# Fitting an antibody to a DUF3870 protein

One threonine on the target has three antibody side chains gathered around it: an asparagine offers a hydrogen bond, while a tryptophan and an isoleucine lean against it. The target is a DUF3870 domain-containing protein from Eubacteriales, and the binder is an antibody Fv. Every structure and outcome here comes from a model's prediction, not from an experiment.

Target: MEGKTHLFSGHAQLPKGIPMRDHLDRATALLEVDLERHIVVKASFITVLPHTSEFLSSIVKGYDLTQGIGPLIREIEGRAHLNSIRAFCKATEIAYEHYREYIKMLNSVDLDEAGFKSHC

Starting antibody: VH: EVQLVESGAEVKKPGASVKVSCKASGYISDDYNIHWVRQAPGQRLEWMGWIAMAIPLSKYSQKFQDRVTITRDTSASTAYMELSSLRSEDTAIYYCARLRNPNRKPWKGAPLWLNSYWGQGTLVTVSS VL: QSALTQPASVSGSPGQSITISCTGTSSDVEDYDFGSWFQQHPGKAPKLMLYDVSKRPSGVSSRFSGSKSGNTASLTISGLQAEDEADYYCSSRAYNNKVVFGGGTKLTVL

Folding the sequences together gives this model.
């Protein structure tokens, strides 16, 4: 059995006046991360057309998050020429920040030290 | 071009600790990992651990995990390695390195770097 | 984590070819960076010569080539030169980016 994965989500508002906004309020990115290897094993994007979702997911799958989010955002922006791309990049960055905060919690303190003490 | 500069040589007594710094310059980005590798006189390379500069994540060699702490200061582009409870067999040159980060399948984006960069090495001598 | 096995030394004459072997366990070979090679001259930091078995970084001579068969990676240096005299280390990358080095091979150019 492969190691457990964790899911991180991010949402950003789509620009008004573009066709996708007529169907969706927000860009949504989901990152499924293997926390032993720190890679994105699966990514999902909520878009109008399946092709767009599949293409964005194909860019993100396999990315090593220990290298920061910048290289991934540059790859997305460089290959996905969509009116909505800034919103999906922002959603991806927000999902990444949720991942960063989770890693920070795991590596710094347990719940007893993070300001919630248990008493014996 | 990327350059890694380590702090100067150190002489320590057994039981003390040493903290070596590694400053990156030339290309300022936090999208890299710093590895620490030591080499005792006439001996092989020994990997000690690594730290990500982009996230608060470090991993250690099983041999050193009880004595080594690797930290970073991203605002200064600097990584640190602290080795405690020094013994005479800890006498070695300590290198920091920015090793290539190979593409993980299936990610197909451009690799961040194709070469490795090493600091000049820091001699730590442990003697009574 | 197991060490990668290398011969302690090899030697060759100028102009000849030599090969240095690096043998791992099946788990070492299944890692994604098995077959990287570093050159180290005395008193110097290591330099990456090959990665992914056979790929050369920019600035590395085409005299350095690599191959893999089963659990063994090989570094071949053709047209041997005096400056090739150095220690050579193979490496692999375990999952979670932990690094394994071979024991090193001293190359002597006679």
């Amino acid at each position: 059995m492969e190691g457990k994965t964790h899911l991180f989500s991010g949402h950003a508002q789509l620009p008004k006046g573009i066709p996708m906004r007529d169907h969706l309020d927000r860009a949504t990115a989901l990152l499924e991360v293997d926390l032993e290897r720190h890679i994105v094993v699966k990514a999902s994007f909520i878009t109008v057309l399946p092709h767009t979702s599949e293409f964005l997911s194909s860019i993100v799958k396999g990315y090593d998050l220990t290298q920061g989010i910048g290289p991934l955002i540059r790859e997305i922006e460089g290959r996905a020429h969509l009116n909505s791309i800034r919103a999906f990049c922002k959603a991806t960055e927000i999902a990444y920040e949720h991942y960063r905060e989770y890693i920070k919690m795991l590596n710094s303190v347990d719940l007893d030290e993070a300001g919630f003490k248990s008493h014996c | 071009e990327v350059q890694l500069v380590e702090s100067g040589a150190e002489v320590k007594k057994p039981g003390a600790s040493v903290k070596v710094s590694c400053k990156a310059s030339g290309y300022i980005s936090d999208d890299y990992n710093i590895h620490w590798v030591r080499q005792a006189p006439g001996q092989r390379l020994e990997w000690m651990g690594w730290i990500a500069m982009a996230i608060p994540l470090s991993k250690y060699s099983q041999k050193f995990q009880d004595r080594v702490t690797i930290t970073r200061d991203t605002s200064a582009s600097t990584a640190y390695m602290e080795l405690s409870s020094l013994r005479s067999e800890d006498t070695a040159i300590y290198y920091c390195a920015r090793l290539r980060n190979p593409n993980r399948k299936p990610w197909k984006g451009a690799p961040l770097w194709l070469n490795s960069y090493w600091g000049q090495g820091t001699l730590v001598t442990v003697s009574s | 984590q197991s060490a990668l096995t290398q011969p302690a030394s090899v030697s060759g004459s100028p102009g000849q070819s030599i090969t240095i072997s690096c043998t791992g366990t099946s788990s070492d070979v299944e890692d994604y960076d098995f077959g990287s090679w570093f050159q180290q001259h005395p008193g110097k930091a290591p330099k990456l010569m090959l990665y992914d078995v056979s790929k050369r970084p920019s600035g590395v001579s085409s005299r350095f080539s690599g191959s893999k068969s089963g659990n063994t990676a090989s570094l071949t240096i053709s047209g041997l030169q005096a400056e090739d005299e150095a220690d050579y280390y193979c490496s692999s990358r375990a999952y979670n980016n932990k690094v394994v080095f071979g024991g090193g091979t001293k190359l002597t150019v006679l």

Numbering runs sequentially along each chain, so that threonine is target Thr66. Each mutant is built on the working design, the best so far, and compared with it.

## Heavy-chain Ile55→Pro + Arg104→Leu + light-chain Asn96→Met

Heavy-chain Ile55 rests against target Thr66, Tyr99 and Arg100. Heavy-chain Arg104 has no lasting contact, and light-chain Asn96 grazes target Glu36 and Arg37.

With these swaps introduced, predicted affinity falls sharply, and no reliable pose emerges. Proline may distort the CDR-H2 loop, though any of the three could be responsible.

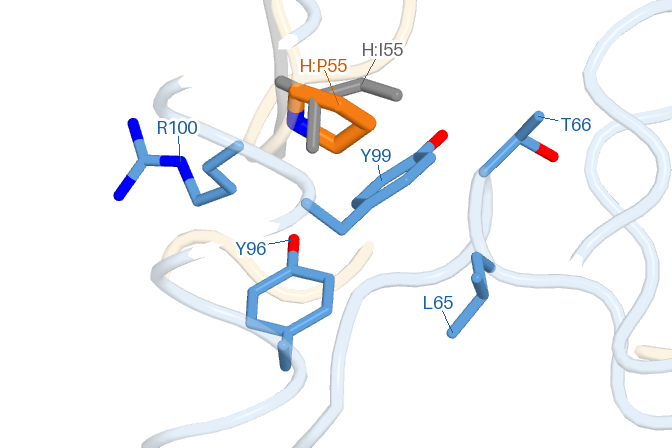
Heavy-chain Ile55→Pro near target Thr66, Tyr99 and Arg100, with the old side chain gray, the new one orange and the target blue. Here and below, any dashes link polar atoms that lie close in one sampled model; the text counts only contacts that most of the models share.

## Heavy-chain Ala54→Pro + Pro56→Arg + Lys105→His

Heavy-chain Ala54 hydrogen-bonds through its backbone to target Arg100. Heavy-chain Pro56 touches target Ile103, Lys104 and Asn107, while heavy-chain Lys105 brushes target Gly62.

Incorporating these swaps is expected to reduce affinity greatly. The complex becomes uncertain, perhaps because proline constrains the backbone or because the new arginine meets an already positive patch.

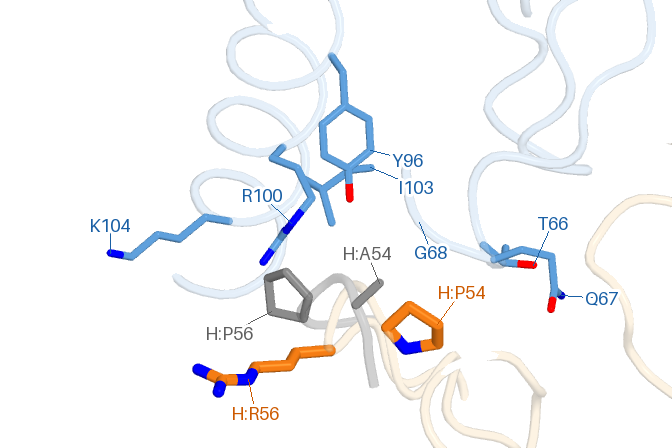
Heavy-chain Ala54→Pro + Pro56→Arg near target Arg100, Ile103 and Lys104.

## Heavy-chain Ala52→Ser + Arg104→Lys + Gly109→Phe

Heavy-chain Ala52 and Gly109 only skim target Thr66 and Glu75, respectively. Heavy-chain Arg104 has no regular partner.

The predicted affinity of this mutant exceeds that of the working design, so all three swaps stay. Heavy-chain Ser52 hydrogen-bonds to the backbone of target Thr66, and heavy-chain Phe109 lies against target Ile59, Glu75 and Arg79. The lysine remains unengaged, so the added hydroxyl and ring are the likelier contributors.

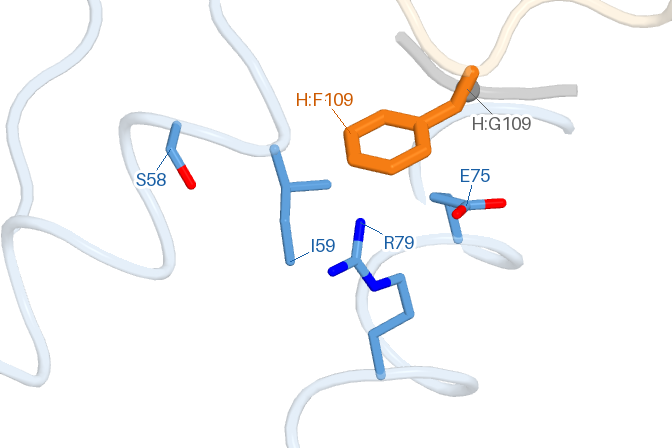
Heavy-chain Gly109→Phe beside target Ile59, Glu75 and Arg79.

## Heavy-chain Asp30→Leu + Tyr32→Arg + Phe109→Met

Heavy-chain Asp30 touches target Pro71 and forms a salt bridge with target Arg74. Heavy-chain Tyr32 grazes target Gln67, and heavy-chain Phe109 holds its new patch.

With these swaps in place, modelled affinity drops steeply. The arginine settles against target Gln67, but neither leucine nor methionine keeps a contact. Losing both a charge pair and an aromatic surface probably outweighs that gain.

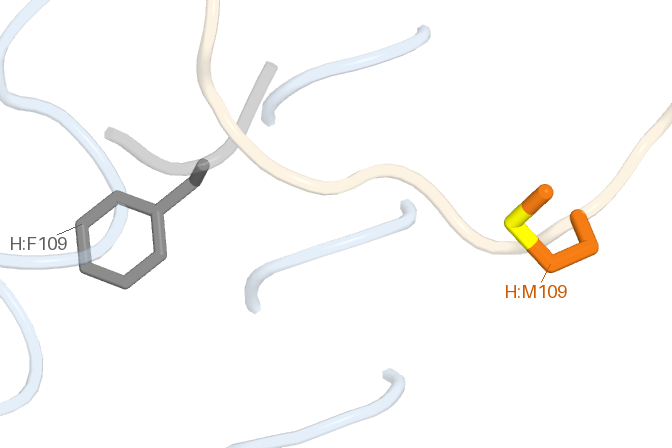
Heavy-chain Phe109→Met, with the earlier binder laid onto the new pose and no target residue near enough to draw.

## Heavy-chain Asp30→Ser + Asp31→Ser + Tyr32→Trp

Heavy-chain Asp30 pairs with target Arg74, while heavy-chain Asp31 and Tyr32 sit lightly near target Gln67.

Incorporating this trio is predicted to reduce affinity. Heavy-chain Ser30 loses contact, and the other two remain peripheral. As with leucine, removing the acid at position 30 removes the salt bridge, a plausible shared cost.

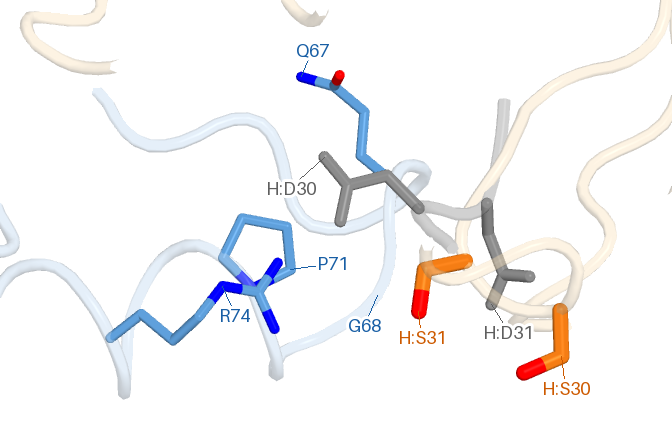
Heavy-chain Asp30→Ser + Asp31→Ser near target Gln67, Pro71 and Arg74.

## Heavy-chain Ser52→Arg + Phe109→Leu + light-chain Asn96→Tyr

Heavy-chain Ser52 bonds to target Thr66, heavy-chain Phe109 covers target Ile59, Glu75 and Arg79, and light-chain Asn96 skims target Glu36 and Arg37.

The computed affinity trails that of the working design by a wide margin, with no trustworthy pose. Arginine may be too bulky for serine's place, and leucine lacks phenylalanine's flat face.

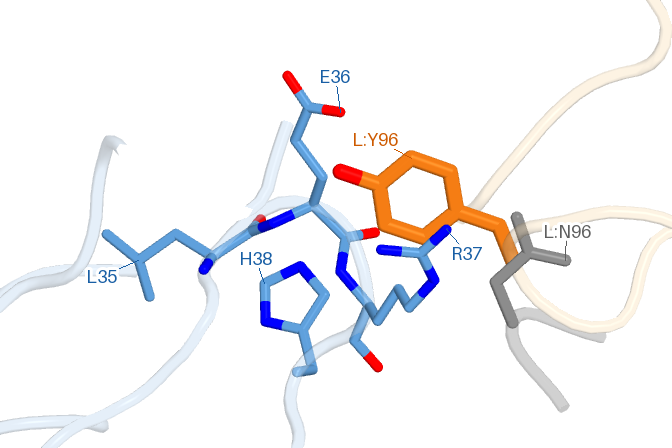
Light-chain Asn96→Tyr near target Glu36, Arg37 and His38, with the mutant laid onto the earlier pose.

## Heavy-chain Ile55→Val + Pro56→Asp + Asn103→Ser + Lys108→Arg

Heavy-chain Ile55 and Pro56 line the target helix running from Tyr99 to Asn107. Heavy-chain Asn103 has no stable contact, and heavy-chain Lys108 brushes target Ser58.

With all four introduced, predicted affinity rises, and this becomes the working design. Heavy-chain Val55 meets target Tyr99 and Ile103, and heavy-chain Asp56 adds a second hydrogen bond to target Asn107. Heavy-chain Arg108 forms a salt bridge and a backbone hydrogen bond with target Glu75, despite the like charge of target Arg79 nearby. The new serine stays free. Better polar pairing in both loops may explain the gain.

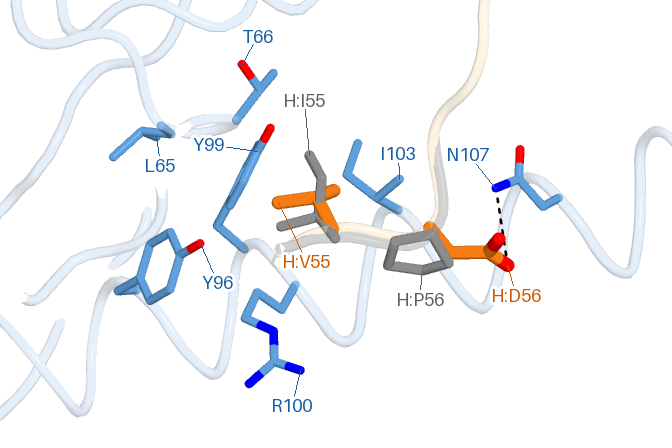
Heavy-chain Ile55→Val + Pro56→Asp along target Tyr99, Ile103 and Asn107.

## Heavy-chain Asn33→Val + Trp107→Leu + light-chain Tyr95→Ser

Heavy-chain Asn33 hydrogen-bonds to target Thr66, and heavy-chain Trp107 spans target Tyr63, Leu72 and Glu75. Light-chain Tyr95 leans on target Arg37.

Incorporating these swaps is expected to lower affinity. The pose shifts, bringing the leucine to target Asp64 and Gln67 and breaking CDR-H2 bonds to target Arg100 and Asn107. The valine makes only glancing contact and the serine none. Tryptophan's broad ring may have been holding the antibody in register.

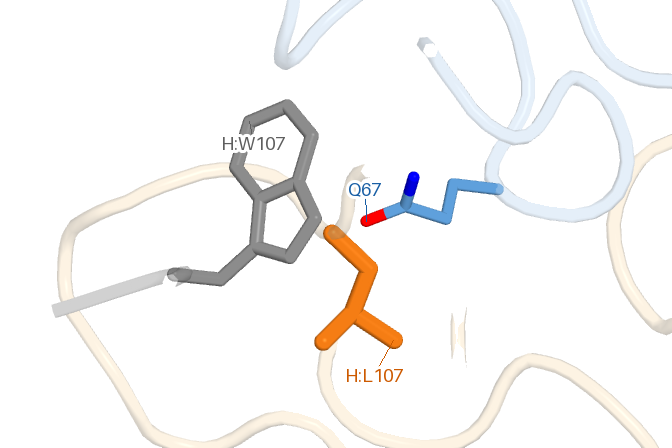
Heavy-chain Trp107→Leu near target Gln67, with the earlier binder laid onto the new pose.

## Heavy-chain Tyr32→Ile + Ser52→Tyr + Trp113→Pro + light-chain Tyr95→Gly

Heavy-chain Tyr32 grazes target Thr66 and Gln67, and heavy-chain Ser52 bonds to that threonine. Heavy-chain Trp113 covers target Tyr63, Gln67 and Pro71, while light-chain Tyr95 touches target Arg37.

The predicted affinity falls far short of the working design's, and the antibody finds no convincing placement. Crowding at position 52 and the loss of three aromatic side chains are both plausible causes.

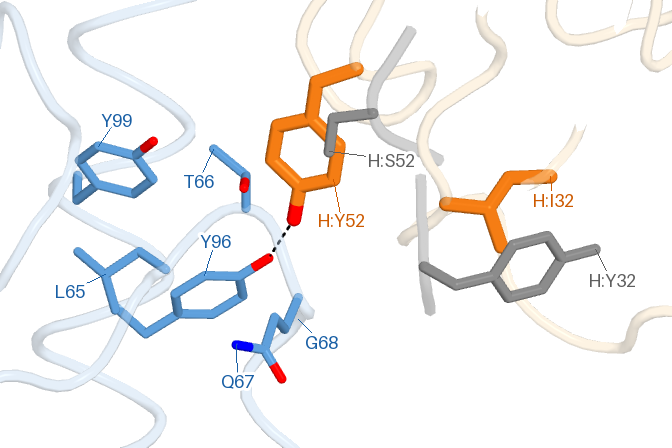
Heavy-chain Ser52→Tyr + Tyr32→Ile around target Thr66 and Gln67.

## Heavy-chain Tyr32→Leu + Phe109→Ile + light-chain Tyr95→Lys + Asn97→Asp

Heavy-chain Phe109 now lies along target Arg74, Glu75 and Gly78, and light-chain Tyr95 rests on target Arg37. Heavy-chain Tyr32 and light-chain Asn97 make faint contacts around target Thr66.

With these swaps introduced, modelled affinity falls. The isoleucine reaches only target Pro71, the lysine finds no partner, and the other two stay marginal. Heavy-chain Ala110 and Trp113 also lose contacts, suggesting that the phenylalanine helps seat the surrounding loop.

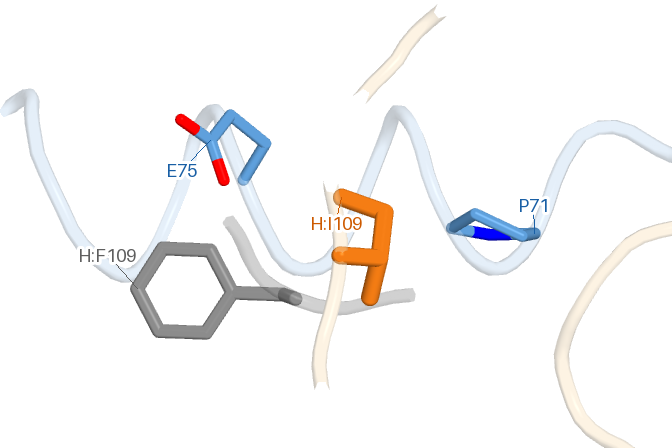
Heavy-chain Phe109→Ile near target Pro71 and Glu75, with the earlier binder laid onto the new pose.

## Heavy-chain Ala54→Ile + Asn101→Asp + Ala110→Asn

Heavy-chain Ala54 bonds to target Arg100, heavy-chain Asn101 brushes target Gln67, and heavy-chain Ala110 sits against target Pro71.

Incorporating this set is predicted to cut affinity severely, leaving no dependable pose. Both mutants that replace the alanine at 54 fare badly, so space there may be tight, but neither tests that swap alone.

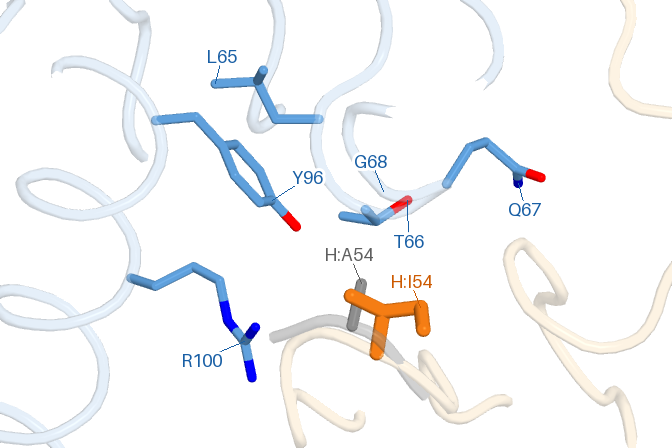
Heavy-chain Ala54→Ile among target Thr66, Tyr96 and Arg100.

## Heavy-chain Ala110→Ser + Leu112→Glu + Trp113→Tyr

Heavy-chain Ala110 and Trp113 both touch target Pro71, with the tryptophan also reaching target Tyr63 and Gln67. Heavy-chain Leu112 currently has no lasting contact.

The expected affinity exceeds that of the working design, and the swaps carry forward. Heavy-chain Ser110 hydrogen-bonds to target Arg74, heavy-chain Glu112 forms a salt bridge with it, and heavy-chain Tyr113 keeps contact with target Pro71. Heavy-chain Phe109 loses a backbone bond to that arginine, but the two new partners seem to compensate.

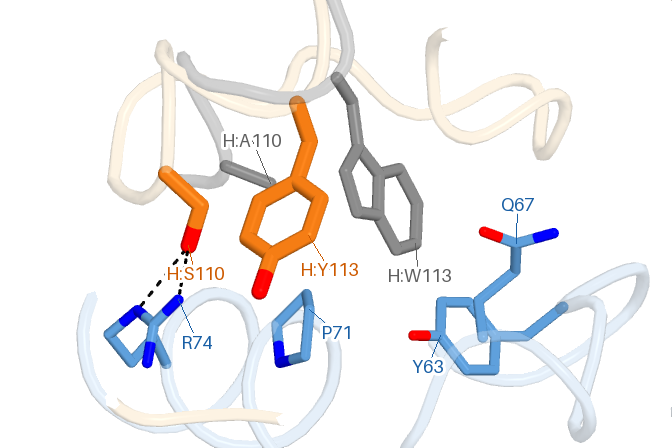
Heavy-chain Trp113→Tyr + Ala110→Ser beside target Pro71 and Arg74.

## Heavy-chain Trp50→Asn + Ser52→Trp + Pro102→Gly

Heavy-chain Trp50 and Ser52 both press on target Thr66, while heavy-chain Pro102 rests against target Asp64 and Gln67.

With these swaps introduced, predicted affinity plunges. The new tryptophan reaches target Leu65, Thr66 and Tyr99, but the asparagine disengages and the glycine hardly touches. The pose shifts, costing heavy-chain Ala54 its bond to target Arg100. Bulk at 52 may be pushing the antibody out of position.

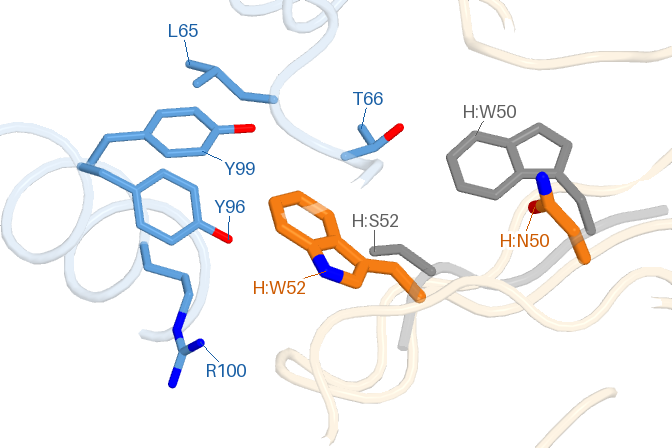
Heavy-chain Ser52→Trp + Trp50→Asn near target Leu65, Thr66 and Tyr99.

## Heavy-chain Asn33→Val + light-chain Tyr95→Ser + Lys98→Val

Heavy-chain Asn33 bonds to target Thr66, light-chain Tyr95 leans on target Arg37, and light-chain Lys98 has no steady partner.

Incorporating these swaps is predicted to boost affinity, and the mutant becomes the working design. Heavy-chain Val33 nestles against target Thr66 and Gln67, apparently trading a hydrogen bond for a closer fit. The light-chain contacts dwindle and do not explain the gain. Two of these swaps appeared earlier alongside heavy-chain Trp107→Leu, which makes that swap the likelier culprit there, although the background has changed.

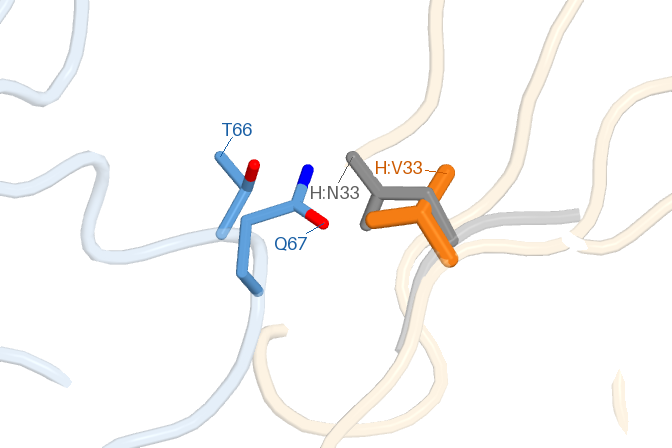
Heavy-chain Asn33→Val beside target Thr66 and Gln67.

## Heavy-chain Tyr32→Asp + Ser52→Gly + Tyr113→Leu

Heavy-chain Tyr32 now shares a backbone hydrogen bond with target Gln67, and heavy-chain Ser52 bonds to target Thr66. Heavy-chain Tyr113 touches target Pro71 and bonds to target Arg74.

The computed affinity trails the working design's by a long way. All three hydrogen bonds vanish, although the leucine still touches target Pro71. Heavy-chain Asp31 also loses its hold on target Ile69, Gly70 and Pro71. These combined losses probably explain the drop.

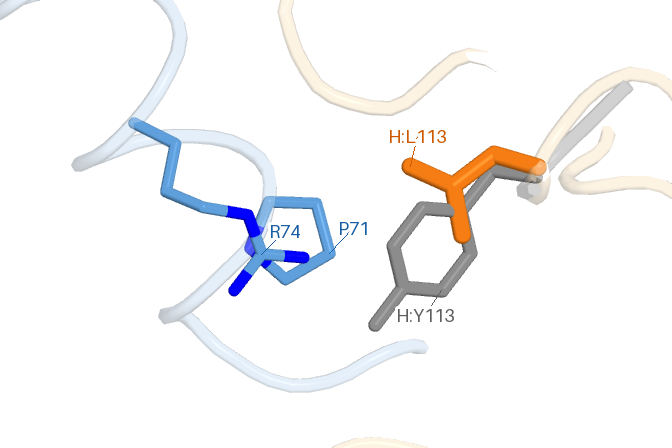
Heavy-chain Tyr113→Leu beside target Pro71 and Arg74.

## What this target wants

The best design is the one completed by heavy-chain Asn33→Val + light-chain Tyr95→Ser + Lys98→Val. Its modelled interface is confident, and its predicted affinity is far above the starting antibody's.

Final antibody: VH: EVQLVESGAEVKKPGASVKVSCKASGYISDDYVIHWVRQAPGQRLEWMGWISMAVDLSKYSQKFQDRVTITRDTSASTAYMELSSLRSEDTAIYYCARLRNPSKKPWRFSPEYLNSYWGQGTLVTVSS VL: QSALTQPASVSGSPGQSITISCTGTSSDVEDYDFGSWFQQHPGKAPKLMLYDVSKRPSGVSSRFSGSKSGNTASLTISGLQAEDEADYYCSSRASNNVVVFGGGTKLTVL

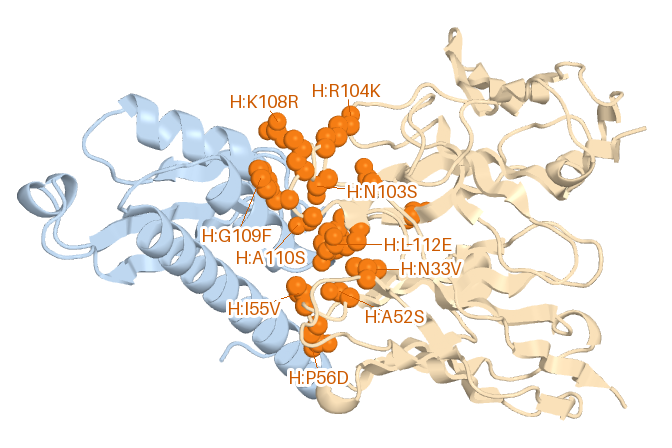
The final complex, with the target pale blue, the binder pale orange and side chains that differ from the start shown as orange spheres.

The predictions favor an interface carried by the heavy chain, though swaps always come in groups, so single-position preferences are inferences. Around target Thr66 and Gln67, they favor heavy-chain Val33 and Trp50 for packing, a small hydroxyl at Ser52, and the retained Tyr32. Along the target helix from Tyr96 to Asn107, they favor a small heavy-chain Ala54, hydrophobic Val55 and Leu57, and a hydrogen-bonding Asp56.

Target Tyr63, Pro71 and Glu75 suit the aromatic rings of heavy-chain Trp107, Phe109 and Tyr113. Target Arg74 suits oxygen-bearing partners, supplied by heavy-chain Ser110, Glu112 and Tyr113, while heavy-chain Asp31 bonds to the nearby target backbone.

The models argue against bulk or glycine at heavy-chain position 52, proline at 54 or 55, removing the acid at 30, and trading the CDR-H3 rings for aliphatic side chains.